# Shaping a minibinder against a DUF4376 domain-containing protein

The target is a DUF4376 domain-containing protein, possibly just one domain of it. The site spans several strands, an adjacent helical surface and a loop near the C-terminus.

Target sequence: MAKAKNTYSWNCKTVDCYPSKDDNTDVVYNIHWRYTCTSDKVDAESNPYTATIIGTQVISTDDITDFIPFSDLTNAKVTEWCESALGAEKVDEMKSNLDAQIAEKINPTSVTLSVSE

Starting 75-residue minibinder: SEFELDEDEIVERFEEEVQELFIEYGITNAHAIITAKKNKLTIKFYFSGSKNKKSLKKFLKRVEKLAKEFDFQIV

Computed backbone of the complex, before any changes:
Amino acid sequence: MAKAKNTYSWNCKTVDCYPSKDDNTDVVYNIHWRYTCTSDKVDAESNPYTATIIGTQVISTDDITDFIPFSDLTNAKVTEWCESALGAEKVDEMKSNLDAQIAEKINPTSVTLSVSE
Amino acid sequence: SEFELDEDEIVERFEEEVQELFIEYGITNAHAIITAKKNKLTIKFYFSGSKNKKSLKKFLKRVEKLAKEFDFQIV
């Protein structure tokens, strides 16, 4: 509740796997992620303003000490891997970019209008 | 007009297509910021570790082609 204005959520559910590696099945090596910011401000239709960054992130598959079978993986767990690989500085930069995108949607610096007749 | 779409809807559709292209061309360690301004799509790519220059070139050509198709829908 400390940050009621903007909230951030990951979708890291789509991954690339090696079907077999080091006697493990479906070993995740690349994450296809989406990072979405949702504002507490709403547009004229009562929909919150949102902004998204999309990307891909390779993770290490060497020296896996605690392999997790794919059927046990969750968005939350893959997100932990994704954030660890990206690094806190990169995630903070993305948050700032998303905040700026939201601010622009709420108060555009320019608009395009059409004159009638 | 049947060719006019909401800018947020077009951006979302384009994001989905670009995500699929990341997968198709094996693009790694990259992200994209896609916005719509003045009835044009703007795409910024950030690459930090791609080693396959041929795949990257093909990916970018596909994105450029896709973006031209979406621009017609906005304008």

None of these binders has been made or assayed; all structures and binding effects are computed.

At the start, binder strand 1 pairs with the target's backbone at Ile54 and Thr56, while helix 1 lies across target His32, Arg34 and Ile54. Every mutation is in the binder, and each mutant is compared with the baseline, the best design so far.

## Strand 1 and the face of helix 1

Q: Is binding to the target preserved in the p.Ile34His mutant?

A: No, predicted binding drops sharply. Ile34 only grazes target Ile54 and Gln101, and histidine is similarly peripheral, near target Thr52 and Gln101. These contacts explain little; a polar ring may disturb the binder's own packing.

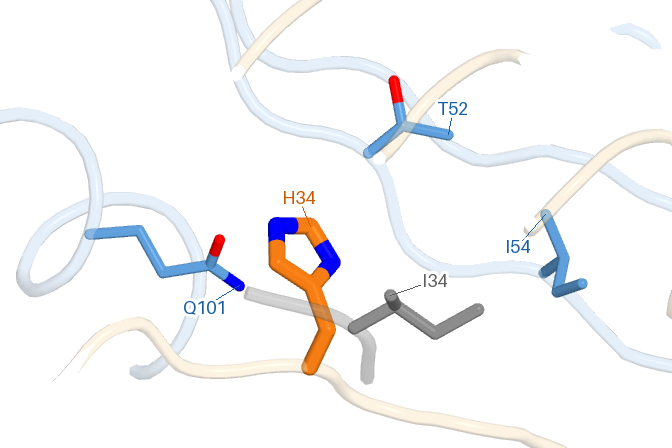
Close-up of p.Ile34His, with the old side chain gray, the new one orange, and target Thr52, Ile54 and Gln101 blue. These views use one predicted model apiece and draw its polar contacts as dashes; the text follows the consensus of the predictions, so the two can differ.

Q: Say we engineer p.Gln19Tyr + p.Ile33Asn into the binder. Gain, loss, or no real change?

A: A predicted loss. On helix 1, Tyr19 hydrogen-bonds to the backbone of target His32, replacing glutamine's bonds to target Trp33 and Gly55. On strand 1, Asn33 trades packing against target Ile53 for hydrogen bonds to target Asn97 and Gln101. Binder Glu15 also loses its salt bridge to target Arg34. Either mutation could be responsible.

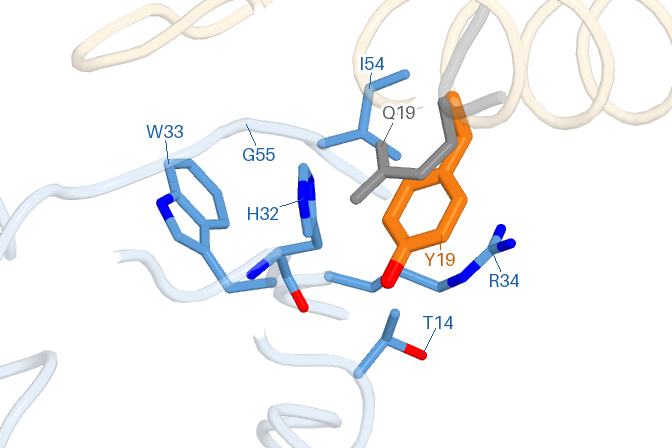
Close-up of p.Gln19Tyr with target His32, Trp33, Arg34, Ile54 and Gly55.

Q: How would p.Gln19His change the interaction with the target?

A: It is predicted to weaken it. Histidine still lies against target His32 and Ile54 and bonds to the backbone of target Trp33, but the bond to target Gly55 disappears. A rigid ring may fit here less well than a flexible chain.

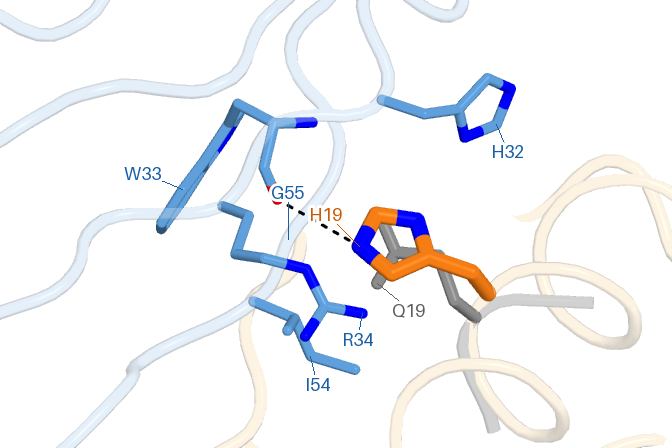
Close-up of p.Gln19His with target His32, Trp33, Ile54 and Gly55.

Q: Does p.Ile33Phe help or hurt?

A: It hurts badly in the model. Phenylalanine keeps the contact with target Ile53 and reaches target Asn97, but binder Asp8, Phe22 and Ile27 lose contacts with target Lys105, Ile54 and Thr56, respectively. Such scattered losses suggest that the bulky ring shifts the whole binder.

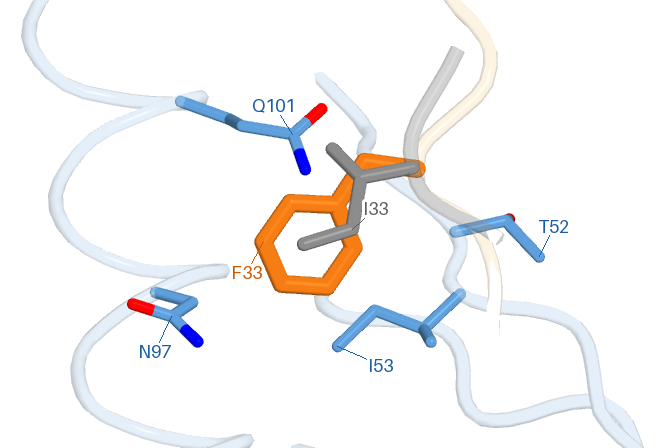
Close-up of p.Ile33Phe with target Thr52, Ile53, Asn97 and Gln101.

## Helix 1 and the loops flanking strand 1

Q: Is binding preserved in the p.Glu16Asp + p.Lys38Asp mutant?

A: Preserved and improved, by prediction. Both old side chains hardly reach the target. Now Asp16 on helix 1 forms a salt bridge with target Arg34, and Asp38 in the loop hydrogen-bonds to the side chain and backbone of target Thr112. Binder Gln19 swaps its bonds to the target backbone for one to Arg34. Short carboxylates seem to suit these partners, though their contributions cannot be separated. Both mutations enter the baseline.

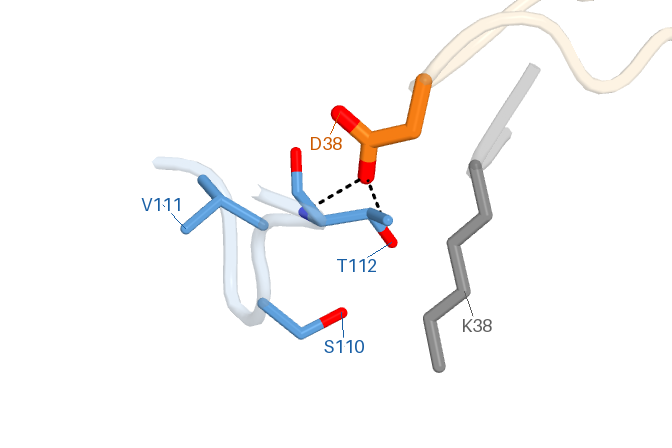
Close-up of p.Lys38Asp with target Ser110, Val111 and Thr112.

Q: Say we introduce p.Asp16His + p.Ile27Val. Gain, loss, or no real change?

A: No real change is predicted. His16 rests against target Arg34 without a salt bridge, while binder Gln19 picks up contacts nearby, perhaps compensating. In the loop, Val27 retains the hydrogen bond to target Thr56, which uses the binder's backbone. The baseline stays.

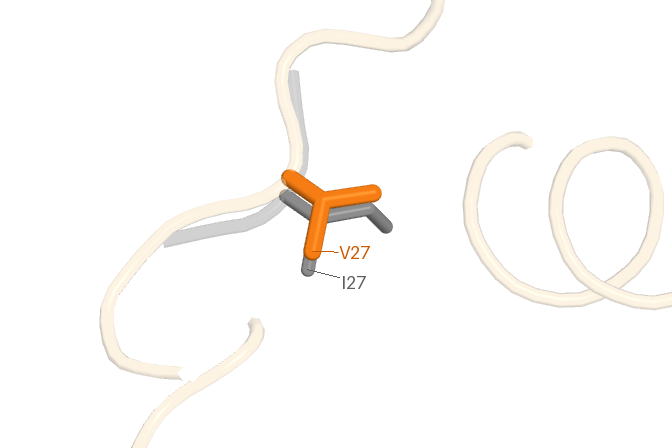
Close-up of p.Ile27Val, with no target residue near enough to draw.

Q: How would p.Asn29Val + p.Ala32Phe change the interaction?

A: It would greatly weaken predicted binding. Asn29 ties the loop to target Thr56, Gln57 and Val58 through hydrogen bonds, whereas valine makes no lasting contact. Phe32 loses alanine's backbone pairing with target Ile54. Removing an amide and crowding the strand could each disrupt the pairing, and this mutant cannot distinguish them.

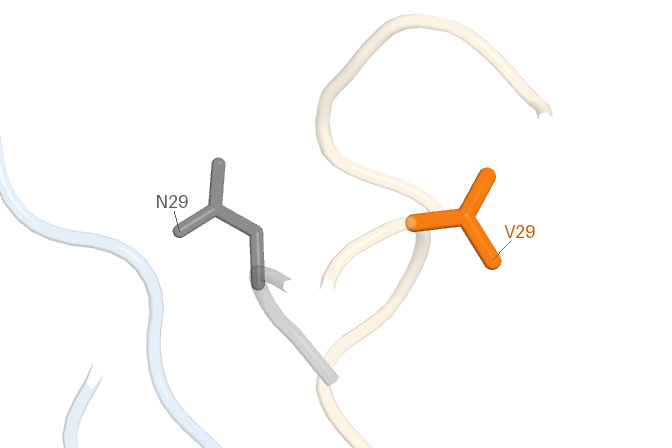
Close-up of p.Asn29Val, with the old binder overlaid on the new pose and no target residue near enough to draw.

Q: Does p.Gln19Leu help or hurt?

A: Neither, according to the model. Leucine gives up the hydrogen bond to target Arg34 but nestles against target His32, Arg34 and Gly55. Nonpolar contact from a similarly sized side chain apparently substitutes for the bond. Gln19 remains in the baseline.

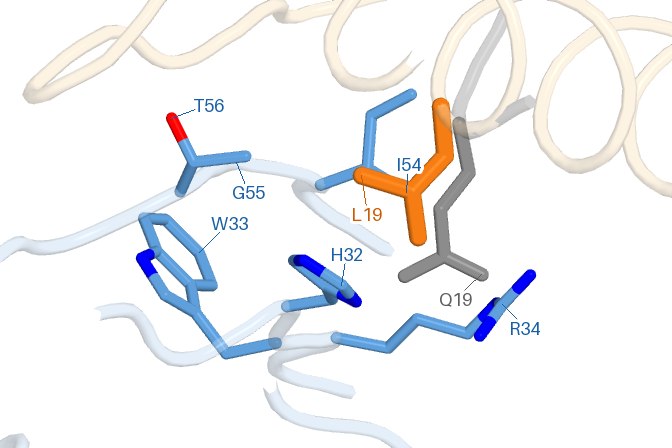
Close-up of p.Gln19Leu with target His32, Arg34, Ile54 and Gly55.

Q: Is binding preserved in the p.Gln19Arg mutant?

A: No, it is predicted to fall steeply. Arginine keeps the contact with target His32 and gains a hydrogen bond to target Thr14, but places a positive charge beside target Arg34, glutamine's former partner. Repulsion is a likely cause.

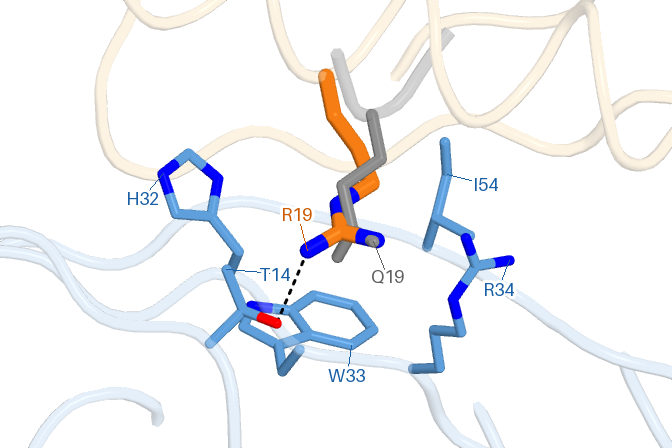
Close-up of p.Gln19Arg with target Thr14, His32 and Arg34.

## Helix 1 and the binder's sheet

Q: Say we build in p.Glu15Gln + p.Tyr46Glu. Gain, loss, or no real change?

A: A predicted gain. On helix 1, Gln15 keeps glutamate's packing against target Thr52 and Ile54 and adds a hydrogen bond to the Thr52 backbone, plausibly because an amide can donate one. On strand 2, Glu46 forms a salt bridge with target Lys90, where tyrosine has no stable contact. The pair shares the credit and joins the baseline.

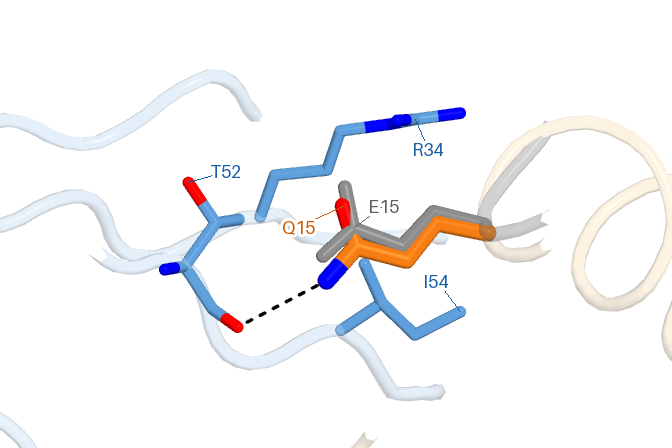
Close-up of p.Glu15Gln with target Arg34, Thr52 and Ile54.

Q: How would p.Ala30Gln change the interaction?

A: The model has it weakening considerably. The backbone bonds to target Thr56 survive, and the longer side chain adds no contact. Neighbouring binder His31 moves from target Ile53 toward Lys90. The contacts do not explain so large a loss, although this strand position may have little room.

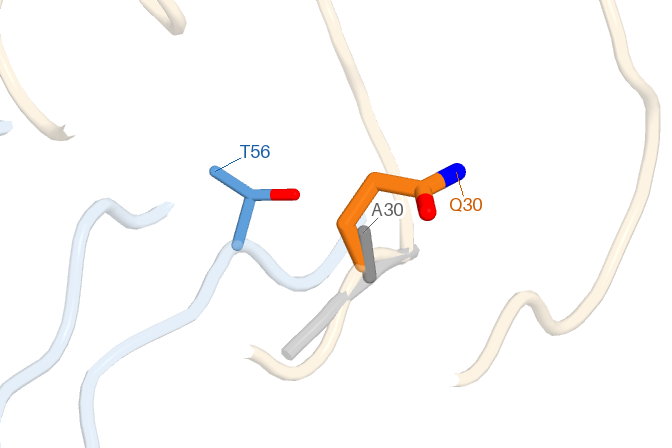
Close-up of p.Ala30Gln with target Thr56.

Q: Does p.Lys37Arg + p.Glu46Met help or hurt?

A: It is predicted to hurt. At the end of strand 1, Arg37 retains lysine's salt bridge to target Glu104 and adds hydrogen bonds to target Thr109 and Ser110. Uncharged Met46 loses the bridge to target Lys90. Either mutation may carry the cost, and extra hydrogen bonds evidently guarantee nothing.

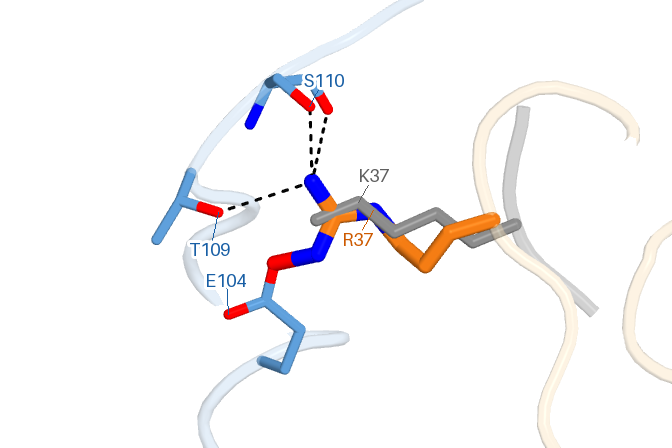
Close-up of p.Lys37Arg with target Glu104, Thr109 and Ser110.

Q: Is binding preserved in the p.Gln15Tyr mutant?

A: No, computed binding is reduced. Tyrosine reproduces glutamine's contacts with target Thr52 and Ile54, including the hydrogen bond. However, binder His31 leaves target Ile53 and binder Lys37 loses its bridge to target Glu104, so accommodating the ring may displace the binder.

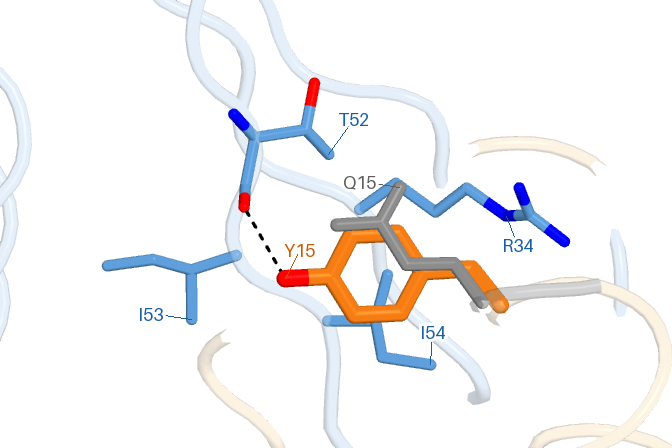
Close-up of p.Gln15Tyr with target Arg34, Thr52, Ile53 and Ile54.

Q: Say we make p.Gln15Leu + p.Thr28Asn. Gain, loss, or no real change?

A: A large predicted loss. Leu15 still touches target Thr52 and Ile54, but its side chain cannot hydrogen-bond. In the loop, Asn28 stays against target Val58 and adds a bond to target Asn30. Binder Gln19, His31 and Thr35 all lose contacts. The missing amide at position 15 may matter, but it is not tested alone here.

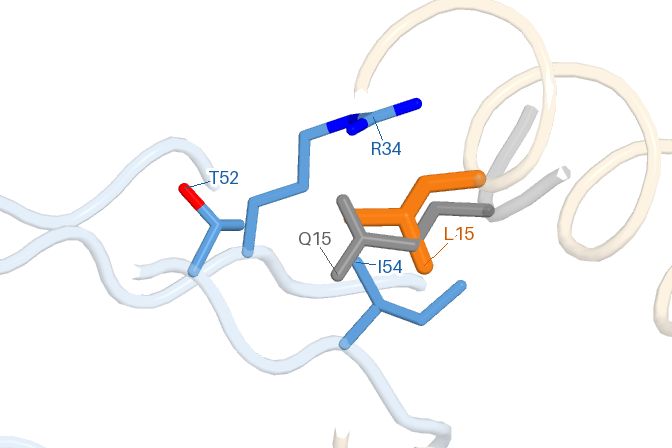
Close-up of p.Gln15Leu with target Arg34, Thr52 and Ile54.

## Along strand 1 and its surroundings

Q: How would p.His31Trp change the interaction?

A: It likely wouldn't change predicted binding. Tryptophan keeps histidine's contacts with target Trp33 and Ile53 and extends to Lys90, Glu93 and Met94 on the target helix. There seems to be room for bulk but no reward for it, and the baseline is retained.

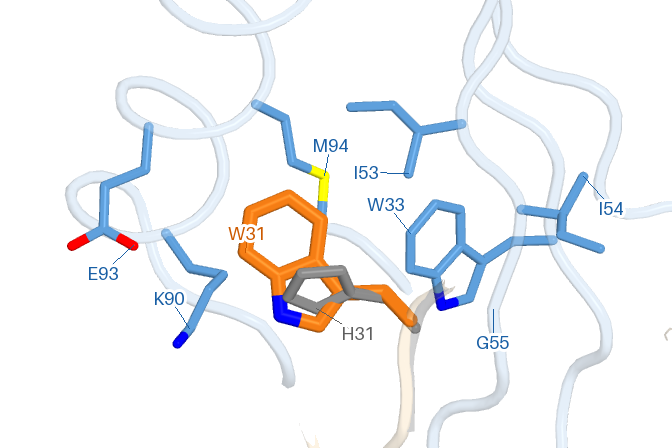
Close-up of p.His31Trp with target Trp33, Ile53, Lys90, Glu93 and Met94.

Q: Does p.Asp38Gln + p.Glu46Tyr help or hurt?

A: Neither, as modelled. Gln38 hydrogen-bonds to target Ser110 instead of Thr112, and Tyr46 forfeits the bridge to target Lys90. Unless the effects cancel, neither acidic residue is essential. The baseline keeps both.

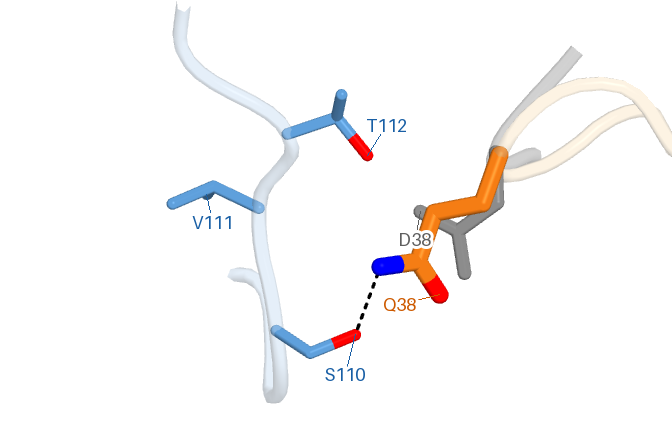
Close-up of p.Asp38Gln with target Ser110, Val111 and Thr112.

Q: Is binding preserved in the p.Thr35Ile mutant?

A: Yes, predicted binding is essentially preserved. Both residues are beta-branched, which suits a strand, and both lean on target Gln101. Threonine's hydroxyl appears unnecessary, but with no gain Thr35 stays.

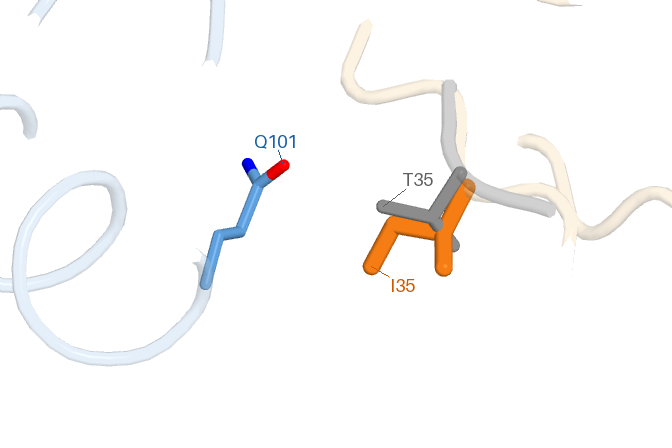
Close-up of p.Thr35Ile with target Gln101.

Q: Say we engineer p.Ile23Leu + p.Glu46Ala. Gain, loss, or no real change?

A: No real change is expected. On helix 1, Leu23 covers target His32 as isoleucine does, while binder Gln19 returns to bonding with the backbone of target Trp33 and Gly55. Ala46 cannot bridge to target Lys90, again suggesting that this bridge is dispensable. Neither mutation is kept.

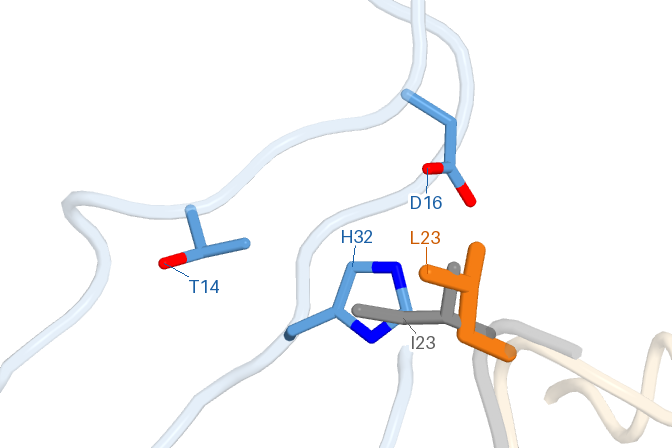
Close-up of p.Ile23Leu with target Thr14, Asp16 and His32.

Q: How would p.His31Ile change the interaction?

A: It is predicted to strengthen it. Isoleucine stays against target Trp33 and exchanges target Ile53 for Lys90, while binder Thr28 and Ile33 gain contacts with target Asn30 and Asn97. Since tryptophan touches more without benefit, a compact, nonpolar, strand-favoring shape may matter more than contact area. This mutant becomes the baseline.

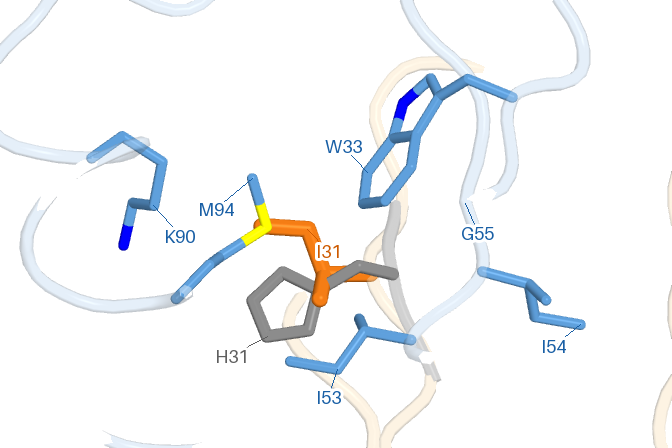
Close-up of p.His31Ile with target Trp33, Ile53, Lys90 and Met94.

## The whole interface

The best design carries p.Glu15Gln + p.Glu16Asp + p.His31Ile + p.Lys38Asp + p.Tyr46Glu. It is predicted to bind far better than the starting binder, with a confidently modelled interface.

Final sequence: SEFELDEDEIVERFQDEVQELFIEYGITNAIAIITAKDNKLTIKFEFSGSKNKKSLKKFLKRVEKLAKEFDFQIV

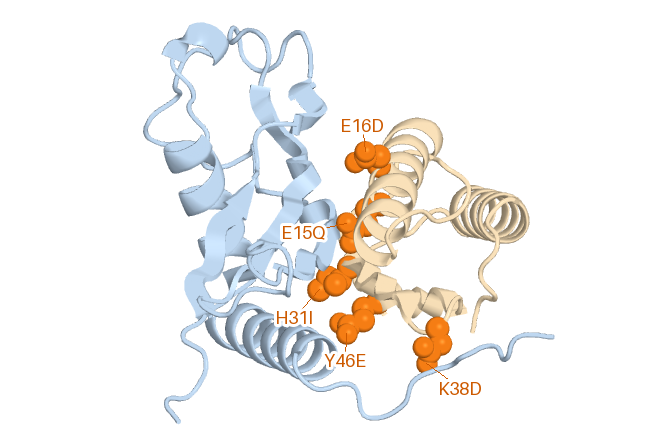
The final complex, with the target pale blue, the binder pale orange, and side chains that differ from the start as orange spheres.

The predictions favor a binder that pairs its backbone with target Ile54 and Thr56, using Asn29 in the loop and small alanines at 30 and 32. Along that strand they favor isoleucine at 31 against target Trp33, at 33 against target Ile53, and at 34.

On helix 1, they favor nonpolar Val18 and Phe22 remaining over target Ile54, isoleucine or leucine at 23 against target His32, Gln15 bonding to target Thr52, and glutamine or leucine at 19. At the rim, binder Asp8, Asp16, Lys37 and Glu46 complement target Lys105, Arg34, Glu104 and Lys90, and binder Asp38 meets target Thr112. Positions 16, 38 and 46 appear forgiving.

The predictions argue against a positive charge at binder position 19, aromatic rings at 15, 19, 33 or 34, a longer side chain at 30, and changes that break the backbone pairing.